The target is a helix-turn-helix DNA binding domain protein from Fromanvirus. Its binding site is a largely helical surface, with adjoining loops and strands, where nonpolar side chains lie among charged ones, mostly glutamates.

Target sequence: MTAMLDVRPRARSTDPEASHDAAARLSTADTHCRALLEAFAVVAPEALTDVEAAELIGMDRVEAGRRGADLRAKGLIRWVLDRESGKPVRRYMESTGRRCGISKVTEQGLAFLAS

The binder is a 71-residue minibinder with this starting sequence: EEEKKKEKLKYLIERLIIMAPRVKKNNKNKRLKKIVFKRLSYYLYEFNGGDEDLFFFLFFLFYPLFFFSFR

Co-folded model of the target and the binder:
Amino acid sequence: MTAMLDVRPRARSTDPEASHDAAARLSTADTHCRALLEAFAVVAPEALTDVEAAELIGMDRVEAGRRGADLRAKGLIRWVLDRESGKPVRRYMESTGRRCGISKVTEQGLAFLAS
Amino acid sequence: EEEKKKEKLKYLIERLIIMAPRVKKNNKNKRLKKIVFKRLSYYLYEFNGGDEDLFFFLFFLFYPLFFFSFR
Repeated sequence: MTAMLDVRPRARSTDPEASHDAAARLSTADTHCRALLEAFAVVAPEALTDVEAAELIGMDRVEAGRRGADLRAKGLIRWVLDRESGKPVRRYMESTGRRCGISKVTEQGLAFLAS
Repeated sequence: EEEKKKEKLKYLIERLIIMAPRVKKNNKNKRLKKIVFKRLSYYLYEFNGGDEDLFFFLFFLFYPLFFFSFR
């Protein structure tokens, strides 16, 4: 039971150039990701949609959706799941006319901000 | 430990104060406004050691600026 191929770290699969590019993008995206992460953190333990977080910090909705996906991929925020059903909780957003998932900052996200 | 907690609260208060005008100005989402108010009130309360008098003073200081245009 040692088939760990699929658990390779994401950074492991990155070429050296792509790793440096990711670090450079992380520096630029770190500014945007950090700002968005702060929005989720300041309202903890309340949850926000990406649209609400974007509004809180004055970020474009499309950008916030992209940065929100990045934050979830890094484990810094997470979707809120209905405790009984295990299904994602969605919040109707009148501004978009859609039901949007809500997210909370994780402990890893809080640690990232404290660093 | 207590100093780290106060520094964290100060940071959160400062970030929310910077963010709050944007929520007040352009936000039709009443839920977001309530969330921001609830969290700011809580952080101010905790920062002042749960002192209700100081909390109400800060609340009345910020309430007109934050919630005057809140509808």

All structures, and all judgments of whether an edit strengthens, weakens or maintains binding, come from computation rather than measurement. Each variant is compared with the parent sequence, the best design up to that point. Edits always refer to the binder.

## Variant 1

With K8F and R39N, predicted affinity increases. Binder K8 had no stable contact, whereas F8 lies against a nonpolar patch formed by target L110, L113 and A114. In the second helix, R39 hydrogen-bonded to the backbone of target A44; the compact amide of N39 bonds to the backbone of V42 and V43 as well. Either edit could be responsible, and both are carried forward.

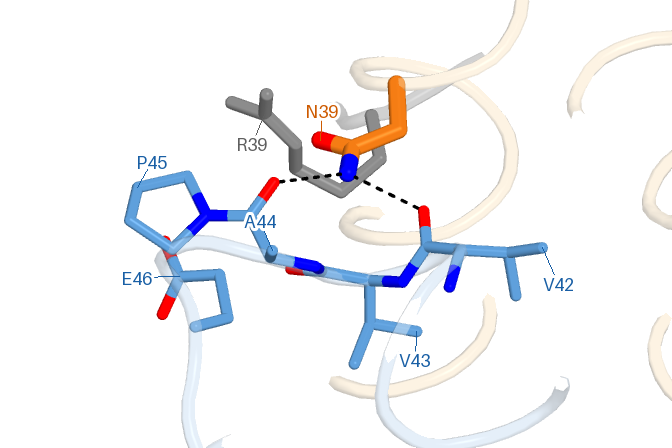
R39N beside target V42 to E46, with the old side chain in gray, the new in orange and target residues in blue. Throughout, dashed lines are the polar contacts of just the one model drawn; a bond that most other predictions lack is treated as absent in the text.

## Variant 2

R31N and K38S cause the modelled interface to deteriorate. Binder R31 and K38 formed salt bridges with target E52 and E46, respectively, which the short, neutral replacements cannot make. That loss probably outweighs any relief from removing a positive charge near target R91.

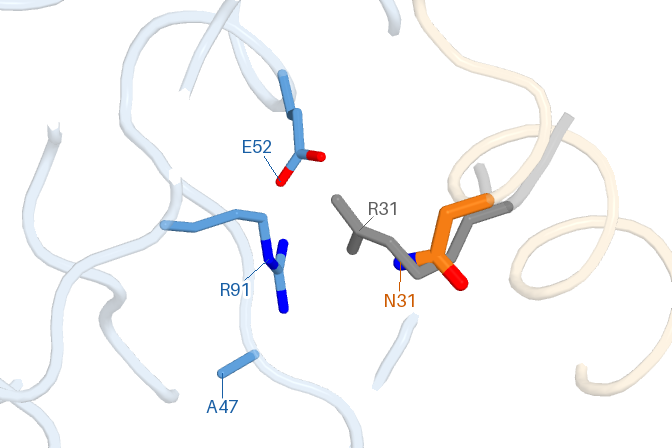
R31N with target A47, E52 and R91.

## Variant 3

Predicted affinity decreases sharply with R22K and L32K. Binder position 22 exchanges contact with target G58 for a backbone hydrogen bond to I57. Where L32 only grazed the surface, K32 gains a salt bridge with target E55 and touches E52 and L56. These apparently favorable contacts do not explain the result.

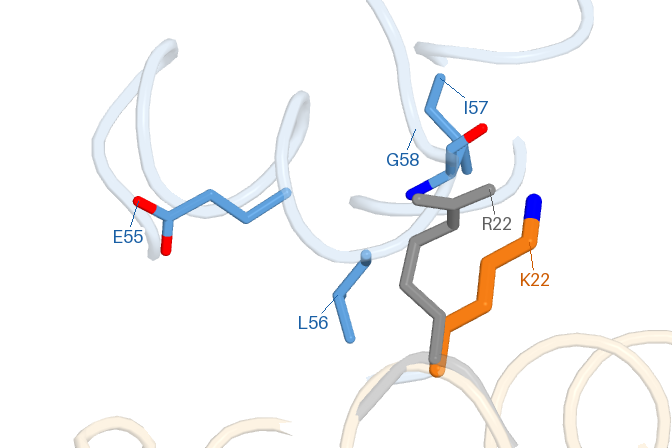
R22K beside target E55 to G58.

## Variant 4

Combining N29I, K38R and Y43M improves the modelled interface, and this becomes the parent sequence. In the binder's loop, I29 trades a hydrogen bond with target E52 for packing against E55. R38 loses the salt bridge to target E46, but binder R31 picks one up. M43 gives up tyrosine's backbone hydrogen bond to target V42. Added packing may compensate, though no edit can be credited alone.

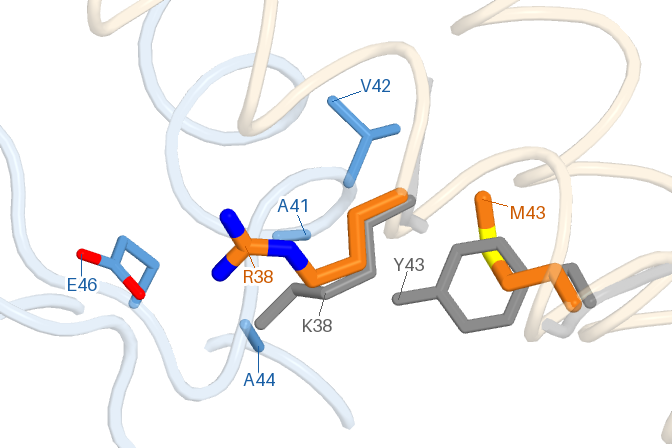
Y43M and K38R near target A41, V42, A44 and E46.

## Variant 5

E2S, R15K, M43F and E46M together increase predicted affinity, and all are retained. Binder K15 preserves the salt bridge with target E38, F43 brushes V42 as methionine did, and binder positions 2 and 46 stay off the interface. The gain may be indirect: binder F59, F62 and Y63 now meet target L110, P45 and A44, respectively. Shedding two negative charges could also suit this acidic site.

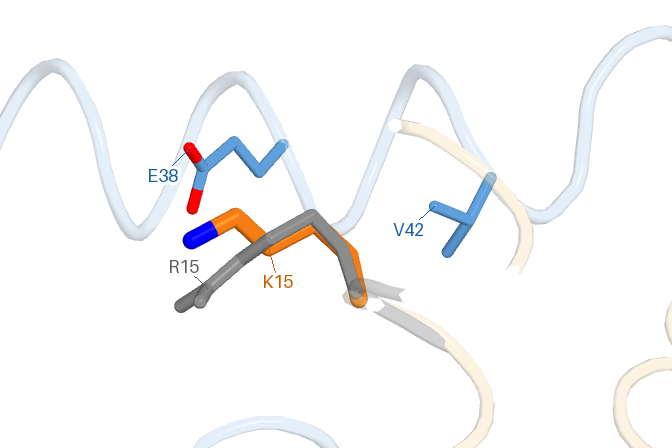
R15K with target E38 and V42.

## Variant 6

K24A, F66Y and F67K leave predicted affinity essentially unchanged, so the parent sequence stands. Binder positions 24 and 67 have no stable contact before or after. F66, in the fourth helix, rested on target E107, L110, A111 and A114; Y66 loses these contacts and the binder shifts. Binder F8 regains target L110, but why the losses cost so little is unclear.

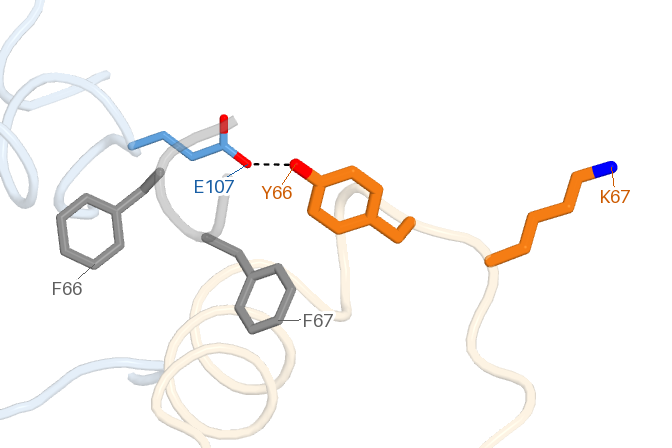
F66Y and F67K near target E107, with the old binder superimposed on the new pose.

## Variant 7

The modelled interface deteriorates markedly with L12M, K15R and F43W. Locally, little is lost: binder M12 sits more closely on target A41 and V42, R15 keeps the bridge to E38, and W43 makes only glancing contacts. However, binder F59, F62 and Y63 all disengage. Extra bulk around target V42 may disturb the seating of those more distant residues.

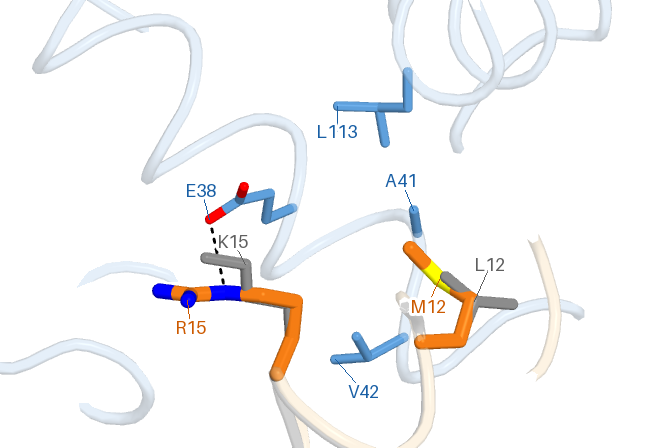
K15R and L12M with target E38, A41, V42 and L113.

## Variant 8

L16A, N39Q and F66Y bring a large decrease in predicted affinity. Binder L16 covered target V42, which alanine scarcely reaches. Q39 preserves the backbone hydrogen bonds of N39, while Y66 again loses the contacts of F66. Because F66Y was tolerated in variant 6, suspicion falls on the smaller side chain at 16 or the longer one at 39.

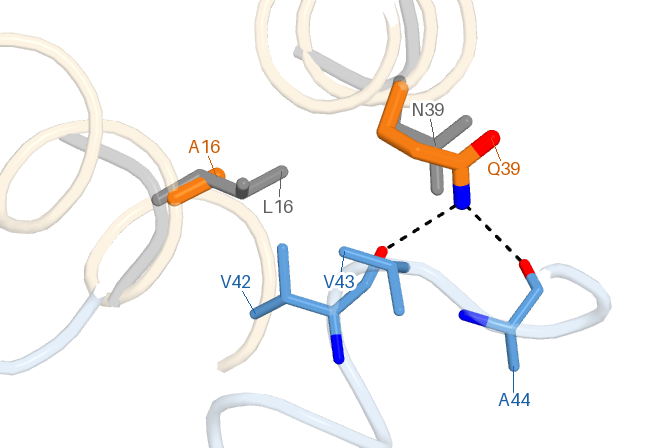
N39Q and L16A beside target V42, V43 and A44.

## Variant 9

With K15Y, M19F, R31Y and F62I, predicted affinity decreases steeply, and no reliable complex emerges. In the parent sequence, binder K15 and R31 paired with target glutamates, M19 fitted among E38, A39, V42, L56 and I57, and F62 touched P45. Tyrosines cannot replace the charges, and a rigid ring may not fit where flexible methionine did.

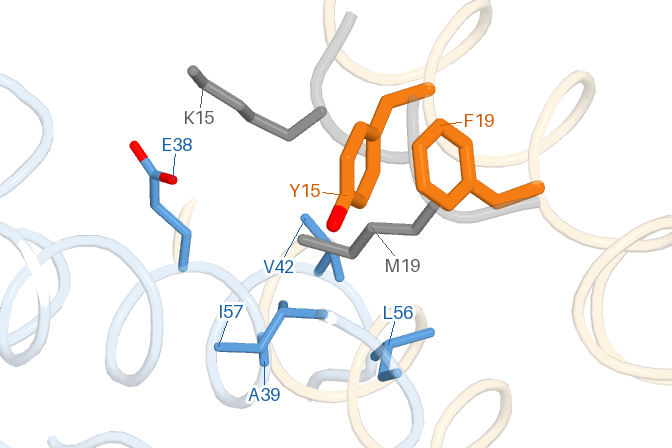
M19F and K15Y, overlaid on the earlier pose, with target E38, A39, V42, L56 and I57.

## Variant 10

F8L, L12Y and L32A severely degrade the modelled interface, leaving the binder's placement uncertain. Binder F8 covered target L113 and A114, and L32 covered L48, E55 and L56; both replacements offer less nonpolar surface. Tyrosine might also crowd target A41 and V42, which binder L12 lightly touched.

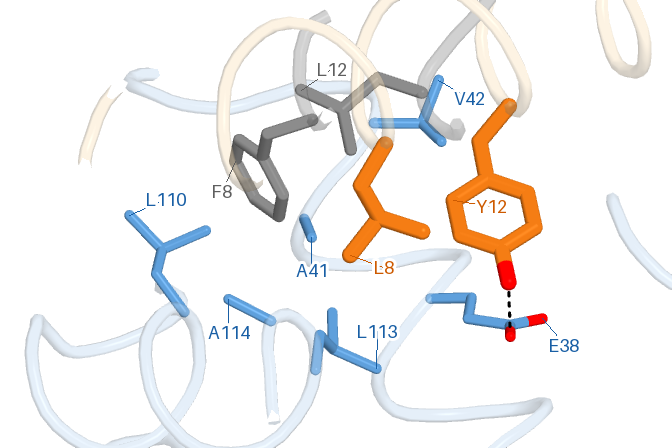
L12Y and F8L with target E38, A41, V42, L110, L113 and A114.

## Variant 11

Predicted affinity decreases with N39K and F66Q. Binder K39 keeps the backbone hydrogen bond to target A44 but loses the one to V42, suggesting that lysine matches this backbone less well than an amide. Polar Q66 abandons the patch around target L110, and binder F59, F62 and Y63 also lose their contacts.

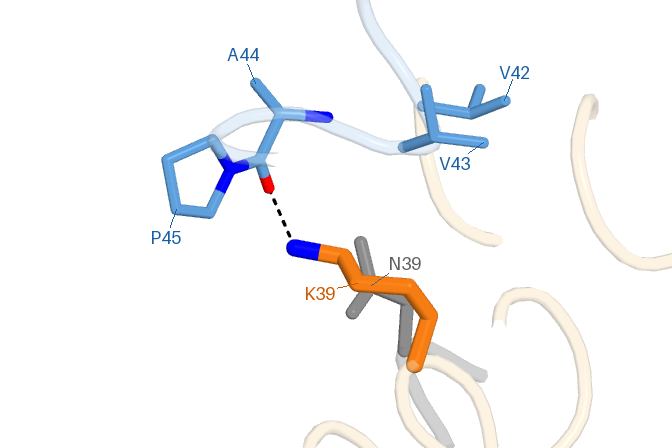
N39K beside target V42 to P45.

## Variant 12

R22A, I35W, R38K and F66S produce a large decrease in predicted affinity, with no dependable binding geometry. Binder R22 bonded to the backbone of target E55 and F66 covered the L110 patch, roles that small residues are unlikely to fill. Tryptophan may be too large for the place of I35 against target V43 and E46. Lysine could in principle keep the bridge that R38 makes to target E46 in this parent sequence.

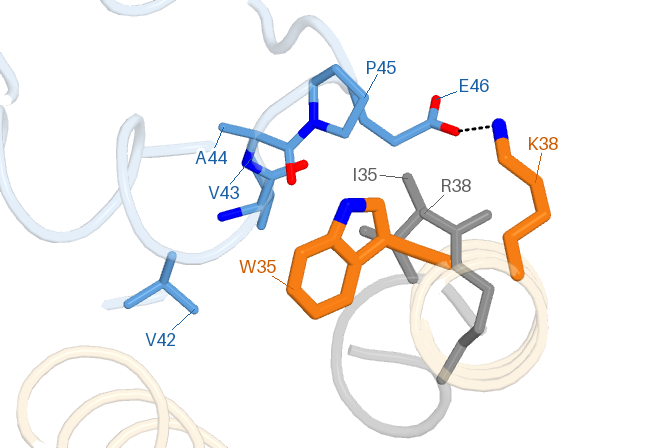
I35W and R38K beside target V42 to E46.

## Variant 13

The modelled interface improves with L16I, V23L, N27K and F62N, which together define the new parent sequence. Binder I16 and L23 maintain nonpolar contact with target V42 and L56, respectively, and position 27 remains uninvolved. N62 still touches target P45 and adds a hydrogen bond to K104, which phenylalanine's ring cannot offer. Binder R22 gains backbone bonds to target L56 and I57, while M19 loses some packing. The new polar contacts plausibly contribute, but none is tested alone.

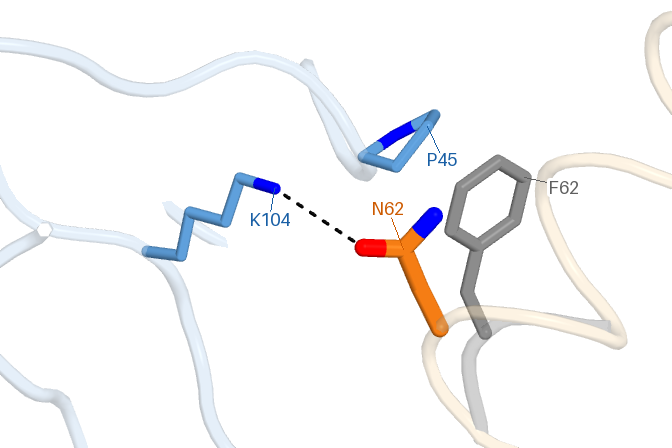
F62N with target P45 and K104.

## Variant 14

With R22K, R31N, L32Y and F43E, predicted affinity decreases greatly and the binder repositions. K22 touches target L56 but lacks the backbone bonds made by arginine's guanidinium group. N31 forfeits the bridge to target E52, Y32 leaves E52 and L56, and charged E43 leaves nonpolar V42. Any of these losses could contribute.

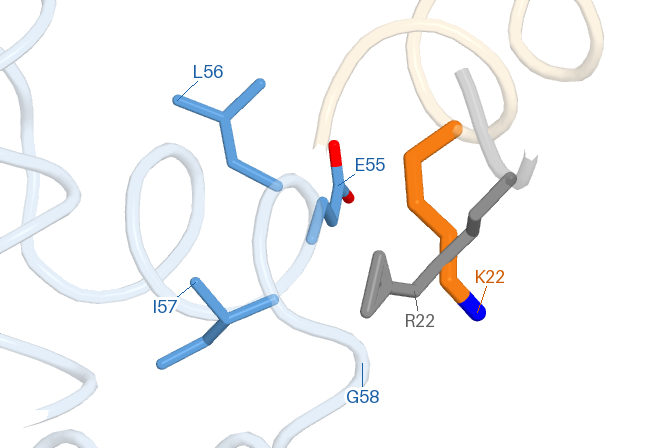
R22K near target E55, L56, I57 and G58.

## Variant 15

F8K, K15R, R38K and N39R make the modelled interface deteriorate so far that no convincing arrangement is found. The swaps at binder positions 15 and 38 conserve the charges facing target E38 and E46. The likelier causes are the other two, which reverse variant 1, removing the ring from the target's L113 patch and the amide from its V42–A44 backbone.

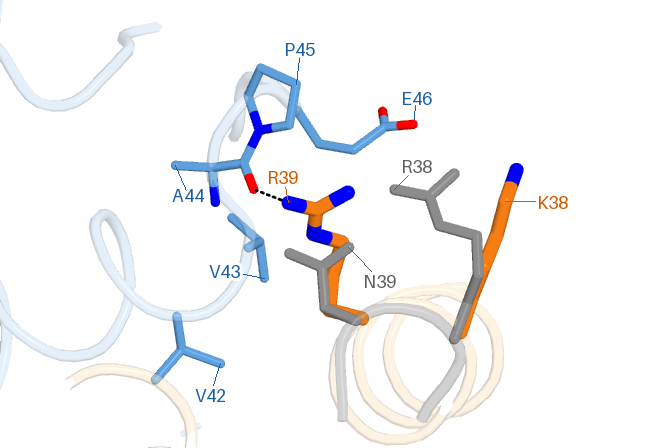
N39R and R38K with target V42 to E46.

## Variant 16

A large decrease in predicted affinity follows K6R, F8K, I29N and N39Q. Binder position 6 has no stable contact in either form, and Q39 keeps the backbone bonds of N39. K8, however, only skims target A114 where phenylalanine covered L110, L113 and A114, and N29 loosens the contact with E55. Lost nonpolar packing is a reasonable explanation.

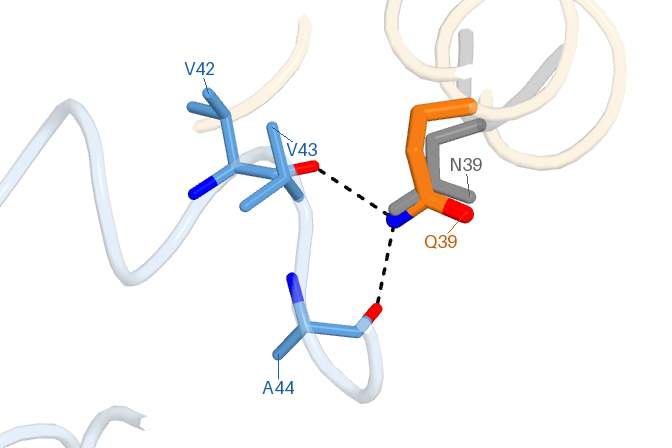
N39Q with target V42, V43 and A44.

## Variant 17

L12M, K15E, I16M and R31Q decrease predicted affinity. Both binder methionines lie against target V42, so nonpolar contact persists there. Electrostatics is the more probable problem: E15 puts a negative charge beside target E38 in place of a salt bridge, and neutral Q31 loses the bridge to E52.

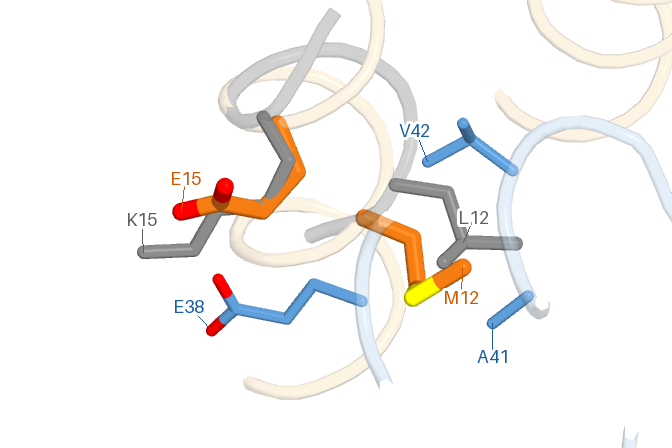
K15E and L12M with target E38, A41 and V42.

## Variant 18

The modelled interface deteriorates with I16A, K24A, Y63I and F66Y. Binder A16 still touches target V42, and position 24 stays out of contact. Y63 lay across target A44, P45, V105, T106, E107 and L110 and hydrogen-bonded to the V105 backbone; isoleucine keeps none of this. Y66 also disengages, so the binder's C-terminal region loses much of its modelled hold.

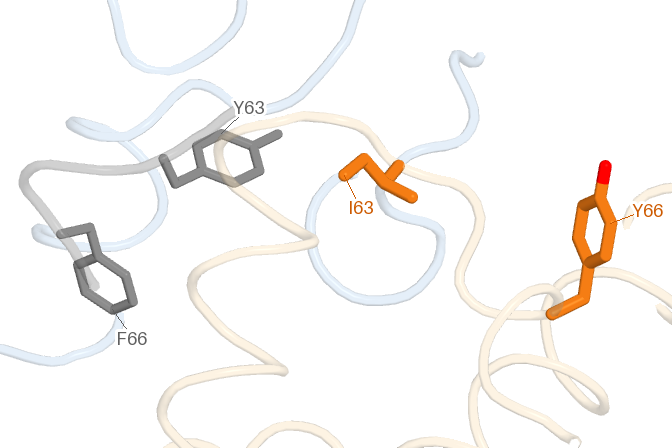
Y63I and F66Y, with the old binder superimposed on the new pose and no target residue near enough to be drawn.

## Variant 19

I16A and N48A decrease predicted affinity substantially. Binder position 48 has no stable contact either way, and A16 still touches target V42. Nearby, though, binder R22 and L32 lose interactions with target L56, and I29 leaves E55. A larger residue at 16 may help seat these neighbors, but the contacts do not explain why the drop exceeds that of variant 18.

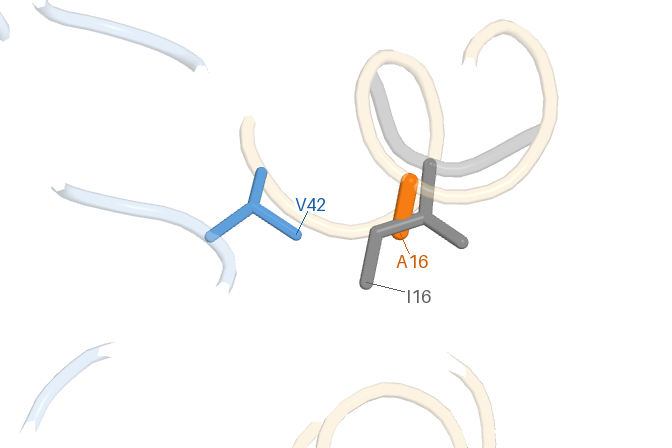
I16A with target V42.

## What the target favors

The best design overall is variant 13, which accumulates the edits of variants 1, 4, 5 and 13. Its predicted affinity is far above that of the starting design, and its interface is modelled with confidence.

Final sequence: ESEKKKEFLKYLIEKIIIMAPRLKKNKKIKRLKKIVFRNLSYFLYMFNGGDEDLFFFLFFLNYPLFFFSFR

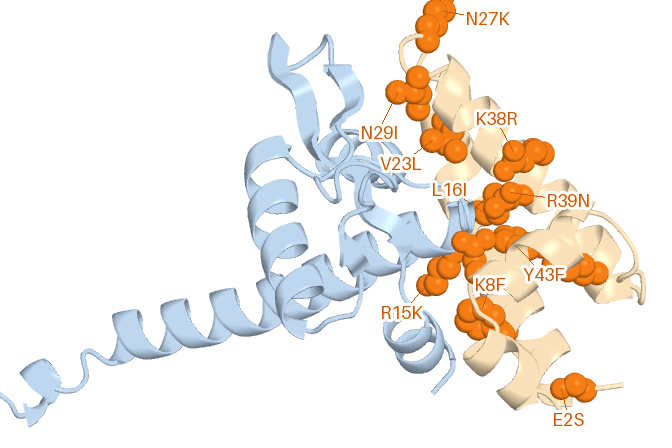
The final complex, with the target in pale blue, the binder in pale orange and side chains that differ from the start as orange spheres.

The predictions favor nonpolar cover over three parts of the target. Binder F8 and F66 occupy the patch around target L110 and A114, with Y63 alongside. Binder I16, M19, I35 and F43 surround target V42 and V43, while L23, L32 and V36 meet L56.

Around these patches, the models favor positive residues at binder positions 15, 31 and 38, facing target E38, E52 and E46. They also favor well-placed hydrogen-bonding groups: binder N39 against the target's V42–A44 backbone, R22 against the L56–I57 backbone, Y11 beside R34 and E38, and N62 beside K104.

Since edits came in groups, the warnings apply to combinations. Predicted affinity decreases in variants that remove the ring at binder position 8, put alanine at 16, replace R22 or L32, lengthen N39, or remove the positive charge at 15 or 31. Added bulk at 12 or 35 is likewise best avoided on these predictions.